The target was a bacterial DUF4258 domain-containing protein: MTEVEKFLDDIRSAALKKIIYTQHALDEMNTVEEMISKNEIKQVIFKGEIVEDYPEDKRGHSCLMFGISDKNRPVHVVCSPKKEHLWIITTYIPSKDKWKYDFKTRK

The starting design was a 72-residue minibinder: QPRPPYEGPEALPRQLREVGLEGDLVIEDEETLEAYLEWVLDLFTGASREDVERYLRRKAAENAAARRAAAQ

Predicted structure:
């Protein structure tokens, strides 16, 4: 099992116990332009993929996940798994100005 | 990669600011408090559960007081 596959397992295991949102993540989810639902977040966590890894994040090892939601749109989720909770640090709809068309590679 | 050591309860607000967590602490229920407790204990080696819980409960009281003032 690769380190990425192991980290993804950690993320999904923590998510099955409990997903917790920072206030910043909640604020971003509720912007008028995005209105990202908790269901879309779960879809990215359980069906999406890790596209950037942040092992040096001062808030603890985190990563950027990407998936296409059931609203047919790309969603980015920054998260960090702990033993009993998965923290959602932020989320957004990736911009074509900053991401290539696959939304996995930065311009 | 090594997590910084806990420097005691008087340093906790500064240590949390240095990692970027202190400004985002909004604690509205026990579940959120327990989740932050786990997070903070994971950030620093040797952190005291009692010290961190006391700090988080003080933050929760501050959040509640701020909500009451804003509702007036």

The site combined the target's strand residues I20 and W87 with loops rich in charge, including K18, E56 to R59 and K82 to H85, and with Q23 and H24 on a helix. The binder's second helix lay across this surface. All structures and effects on binding described here came from a prediction model, not from laboratory measurements. The starting design served as the first baseline.

## Trial 1: Q1A

The binder's first residue, Q1, made a backbone hydrogen bond to target E56. Substituting alanine left predicted affinity about level, and the baseline was kept. A1 only grazed E56, suggesting that this contact mattered little.

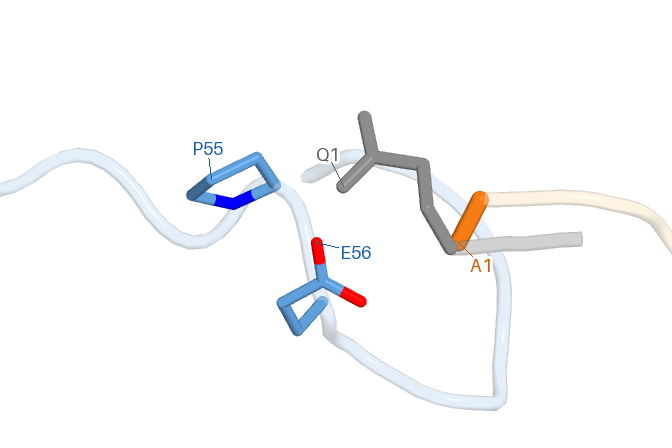
Q1A near target P55 and E56, with the old side chain gray, the new one orange and target residues blue. Only one of the repeated predictions is pictured each time, with dashes for its possible hydrogen bonds; only those that persist from model to model count as bonds in the text.

## Trial 2: D42E

D42, on the binder's second helix, formed a salt bridge with target K82. With glutamate there, predicted affinity fell sharply, and the binder could not be placed reliably. The charge was unchanged, so the extra carbon probably spoiled the pairing's geometry.

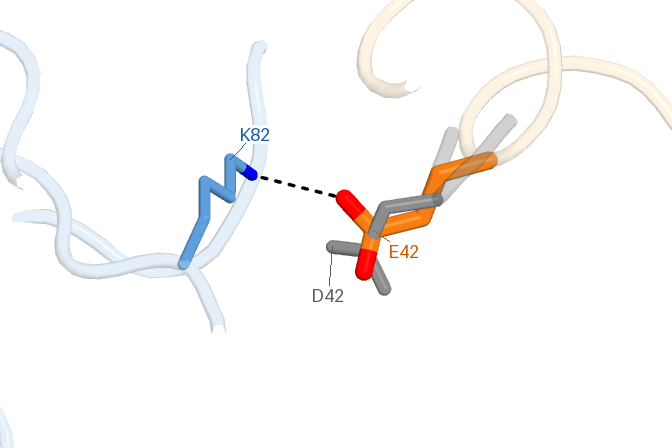
D42E beside target K82.

## Trial 3: Y36S and T45P

Y36, on the same helix, packed against target W87, while the binder's loop residue T45 had no lasting contact. Together, Y36S and T45P were predicted to diminish binding. Serine hardly reached W87, although binder D24 gained hydrogen bonds to the backbone of target Q23 and H24. Lost aromatic packing was a plausible cause, but the proline may have contributed.

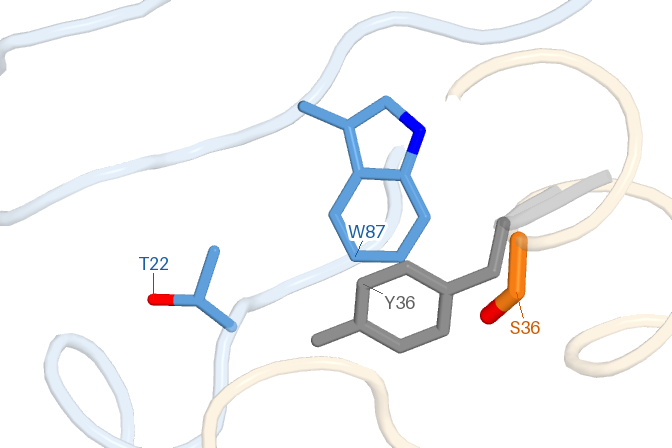
Y36S with target T22 and W87.

## Trial 4: V19W

V19, on the binder's first helix, rested against target K58. Tryptophan came out far behind in the prediction, with no dependable binding arrangement. Its double ring may have been too bulky beside this loop.

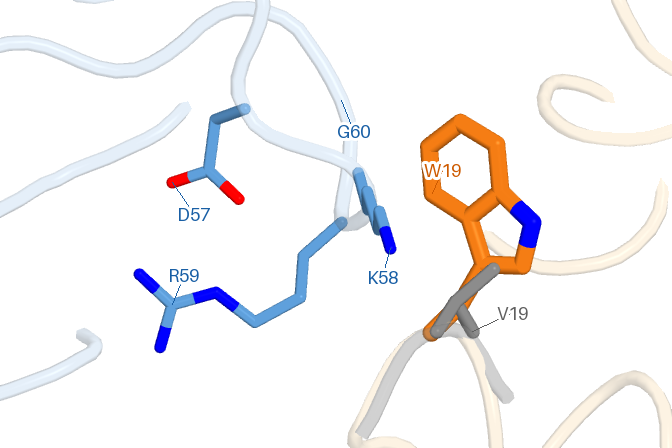
V19W overlaid on the baseline pose, near target D57 to G60.

## Trial 5: E18Q and D24Q

The binder's E18, on the first helix, brushed target K58, and its loop residue D24 brushed target Q23 and H24. Changing both to glutamine lowered predicted affinity. Q18 still skimmed K58, while Q24 made no consistent contact. These small changes explained little, though removing two negative charges may have reduced attraction to a site rich in lysine.

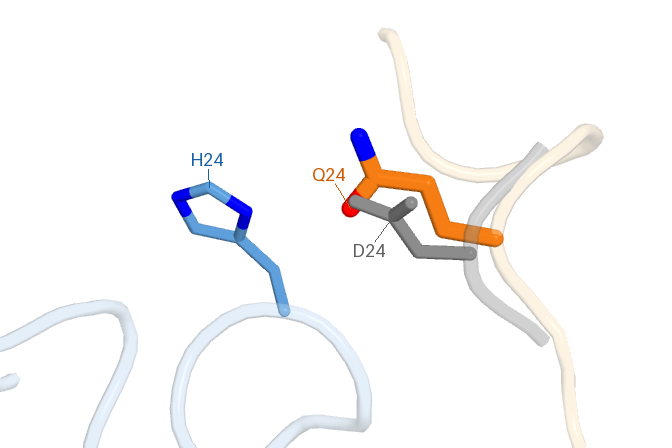
D24Q near target H24.

## Trial 6: E38S

E38, on the binder's second helix, packed against target K82, K83 and E84, close to the like charge of E84. It hydrogen-bonded to H85 and to the backbone from K83 to H85. E38S was much inferior by the score, and the docking became uncertain. Serine was probably too short to replace a carboxylate that gathered several hydrogen bonds from one loop.

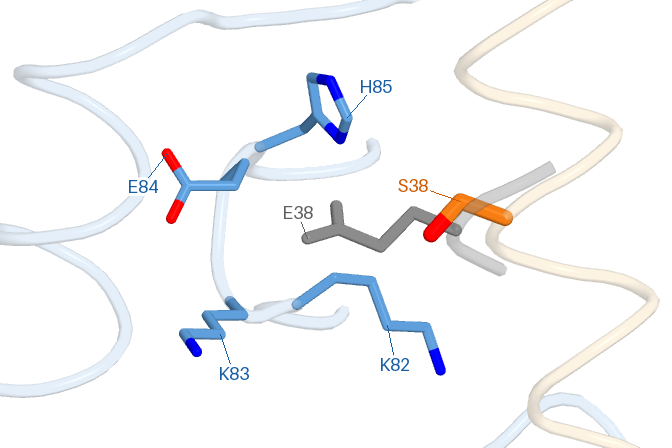
E38S beside target K82 to H85.

## Trial 7: E31D and A35E

On the binder's second helix, E31 formed a salt bridge with target K18, and A35 nestled against target I20, H85 and W87. Combining E31D with A35E was predicted to diminish binding greatly, leaving no trustworthy complex. A shortened salt bridge or a charge forced into a snug, largely nonpolar spot could have been responsible; this trial could not separate them.

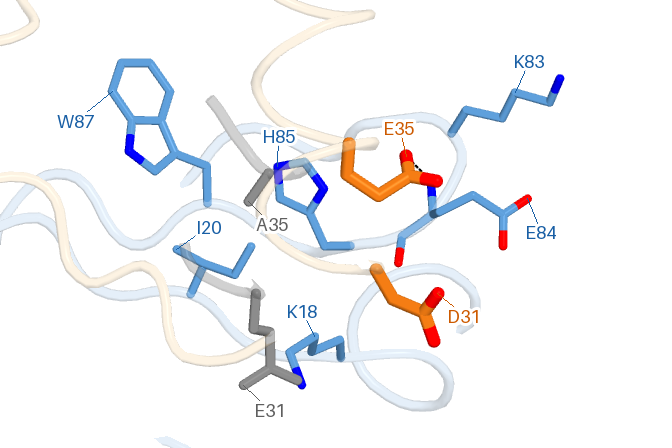
E31D and A35E among target K18, I20, H85 and W87.

## Trial 8: W39Y

W39, on the binder's second helix, packed against target T22, R59, K82 and W87 and hydrogen-bonded to the backbone of R59. Predicted affinity was far lower with tyrosine, and no reliable pose emerged. Tyrosine likely could not reproduce both the indole's broad surface and the position of its hydrogen-bonding NH.

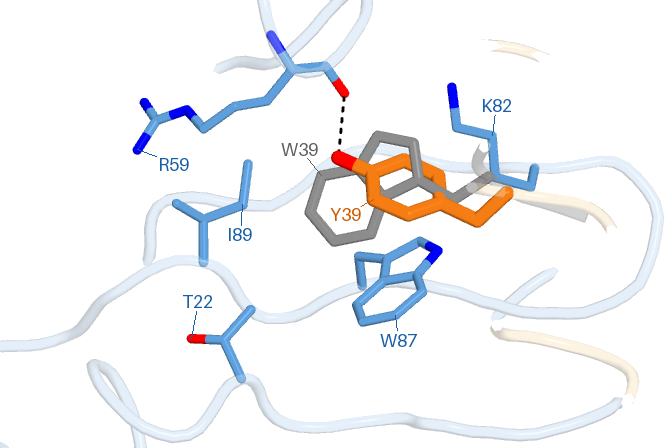
W39Y among target T22, R59, K82 and W87.

## Trial 9: Y36H

Histidine replaced the binder's Y36, which leaned on target W87. The variant came out behind in the prediction. H36 still packed on W87, so the contacts offered no clear explanation, though a smaller, more polar ring may have covered it less well.

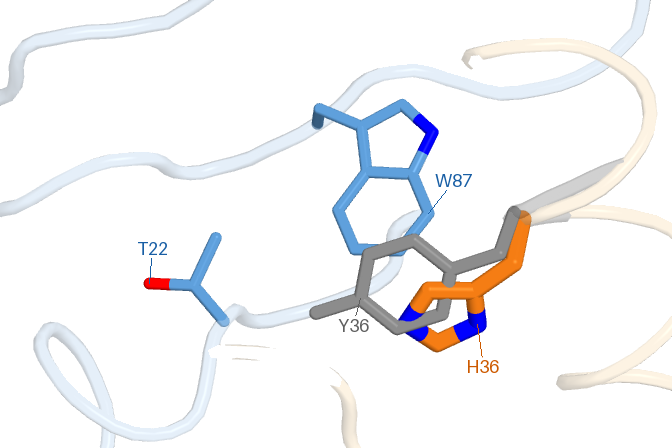
Y36H with target T22 and W87.

## Trial 10: A35M

The binder's A35, tucked against target I20, H85 and W87, became methionine. Predicted affinity fell steeply, and the binder's placement was unresolved. Since methionine is nonpolar, size was the likely problem: the helix seemed to lie too close to the target for a long side chain.

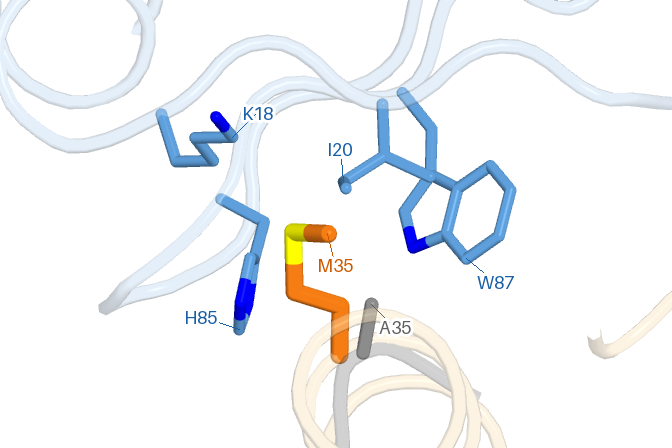
A35M overlaid on the baseline pose, near target I20, H85 and W87.

## Trial 11: E31K and W39F

E31K reversed the binder's charge facing target K18, and W39F shrank the ring lying among target T22, R59, K82 and W87. The pair was far inferior by the score and gave no convincing pose. Charge repulsion and the loss of tryptophan's hydrogen bond were both plausible causes.

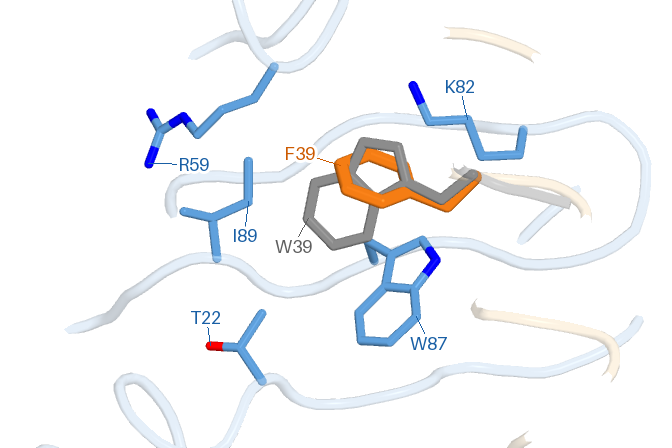
W39F overlaid on the baseline pose, among target T22, R59, K82 and W87.

## Trial 12: V19E and W39I

Glutamate replaced the binder's V19 beside target K58, and isoleucine replaced W39, which bonded to target R59. Predicted affinity dropped heavily, with no settled docking. Isoleucine lacks both a ring and a side-chain hydrogen-bond donor, making it the likelier cause, but V19E was not tested alone.

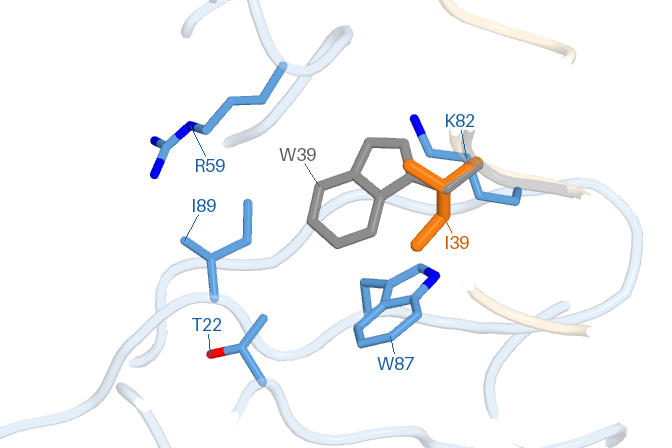
W39I overlaid on the baseline pose, among target T22, R59, K82 and W87.

## Trial 13: V26T and A35E

The binder's loop residue V26, which packed on target Q23, became threonine, and A35, facing target I20, H85 and W87, became glutamate. The design finished far behind in the prediction, and its pose was uncertain. Crowding at position 35 would fit the methionine result, although V26T may have added to the loss.

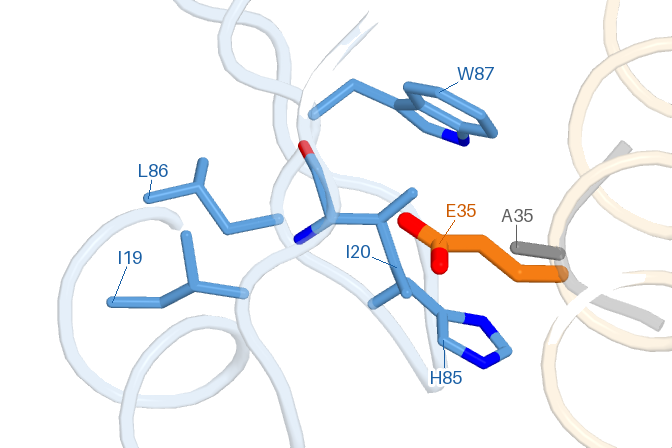
A35E overlaid on the baseline pose, near target I20, H85 and W87.

## Trial 14: E31K

Here the only substitution was E31K, at the binder's salt bridge to target K18. It was predicted to diminish binding severely, and no reliable complex formed in the model. Charge reversal was thus enough by itself, presumably because two lysines now faced each other.

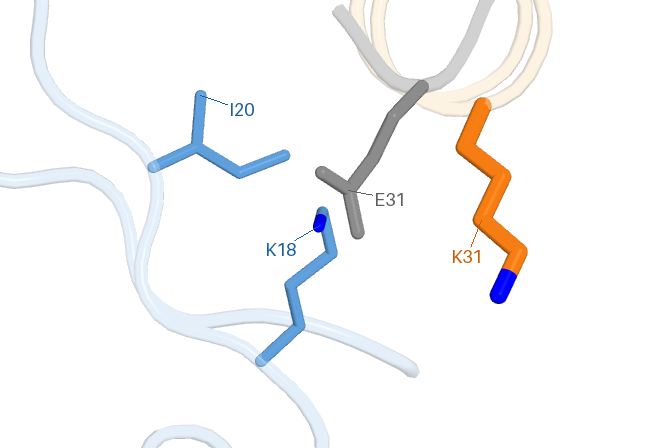
E31K near target K18 and I20.

## Trial 15: E31D

The same binder glutamate, paired with target K18, was shortened to aspartate. Predicted affinity rose, and this design became the baseline. D31 kept both the packing and the salt bridge, so the contacts did not explain the gain; a shorter, less flexible side chain may have held the pairing better. The result also pointed to A35E as the damaging substitution in trial 7.

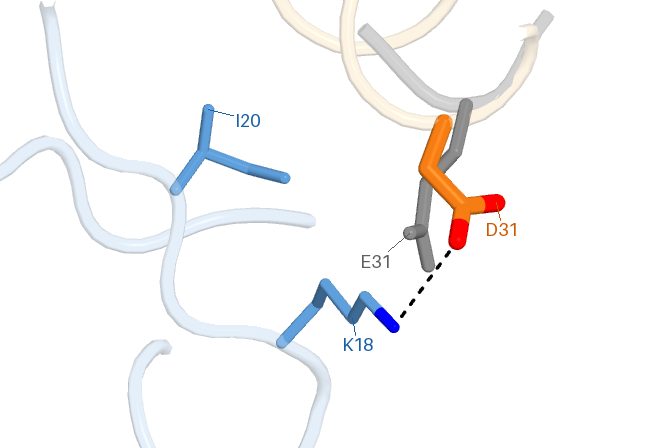
E31D near target K18 and I20.

## Trial 16: P4Y and N63Q

Neither P4, in the binder's opening loop, nor N63, on its third helix, touched the target consistently. Added to the E31D baseline, P4Y and N63Q were predicted to boost binding, and both were carried forward. Y4 hydrogen-bonded to the backbone of target K58, while Q63 still made no lasting contact. Binder Q1 gained a bond to the backbone of target H61, and P2 packed on target E56 and D57, though V19 lost its packing on K58. Tyrosine may have anchored the opening loop, but its effect was not isolated.

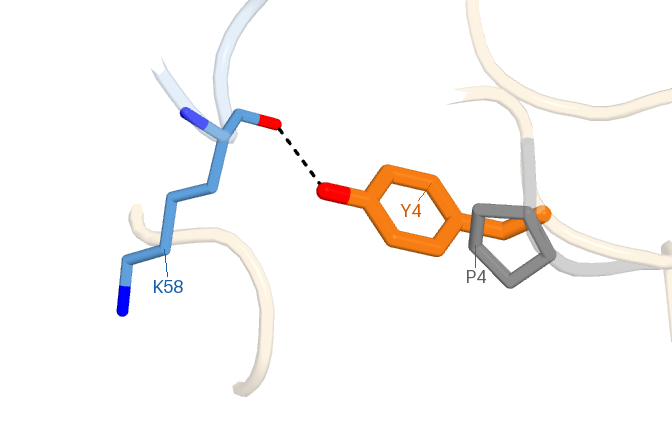
P4Y beside target K58.

## Trial 17: V19L and D42E

Binder V19 now only grazed target K58 and R59, while D42 still paired with target K82. Predicted affinity was lower with V19L and D42E, so the baseline stayed. L19 packed on K58, but E42 touched K82 without a salt bridge. Binder P2 shifted from target E56 and D57 to G60, and A35 lost a backbone hydrogen bond to target W87. The missing salt bridge was a likely contributor, consistent with trial 2.

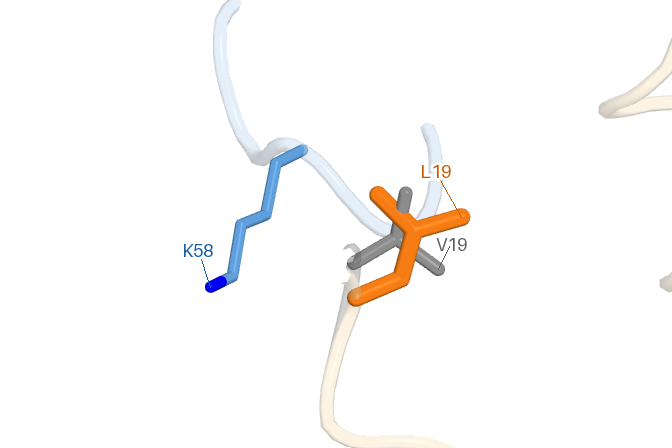
V19L beside target K58.

## Trial 18: Y36F and E38S

Y36F removed the hydroxyl from the binder's ring against target W87, and E38S shortened the residue bonded to the target's K83 to H85 loop. The pair came out far behind in the prediction and was not kept. F36 still packed on W87, but S38 had no lasting contact. Binder P2 again moved to target G60 and A35 lost its backbone bond, while D24 gained contacts with target T22 and Q23. Given trial 6, E38S probably accounted for much of the fall.

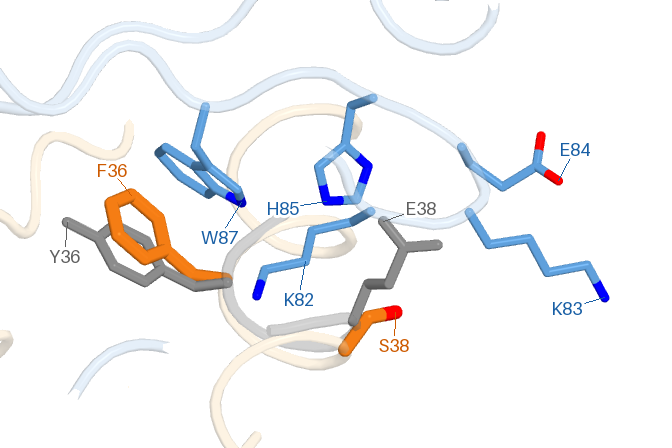
Y36F and E38S with target K82 to H85 and W87.

## What the target wants

The best design carried P4Y, E31D and N63Q. Its interface was modelled with confidence, and its predicted affinity was far higher than at the start: QPRYPYEGPEALPRQLREVGLEGDLVIEDEDTLEAYLEWVLDLFTGASREDVERYLRRKAAEQAAARRAAAQ

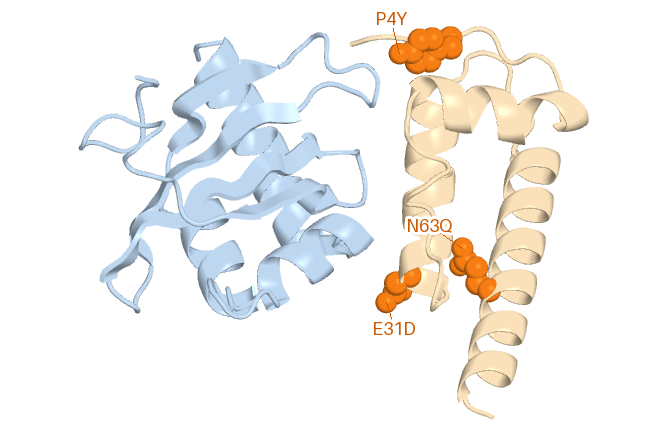
The final complex, with the target pale blue, the binder pale orange and side chains that differ from the start as orange spheres.

The predictions favored an interface carried by one face of the binder's second helix. Three acids lined it: aspartate at 31 for target K18, glutamate at 38 for the target's K83 to H85 loop, and aspartate at 42 for target K82. Length mattered as well as charge, since aspartate came out ahead of glutamate at both 31 and 42.

Between them, the predictions favored a small alanine at 35 against target I20 and W87, tyrosine at 36 on W87, and tryptophan at 39 for broad packing and a bond to the backbone of target R59. At the edge, tyrosine at binder position 4 appeared useful for reaching the backbone of target K58, though it was only tested alongside N63Q.

The changes to avoid, by these predictions, were a positive charge at binder position 31, long side chains at 35, smaller residues at 38 or 39, small or more polar replacements at 36, and a bulky ring at 19.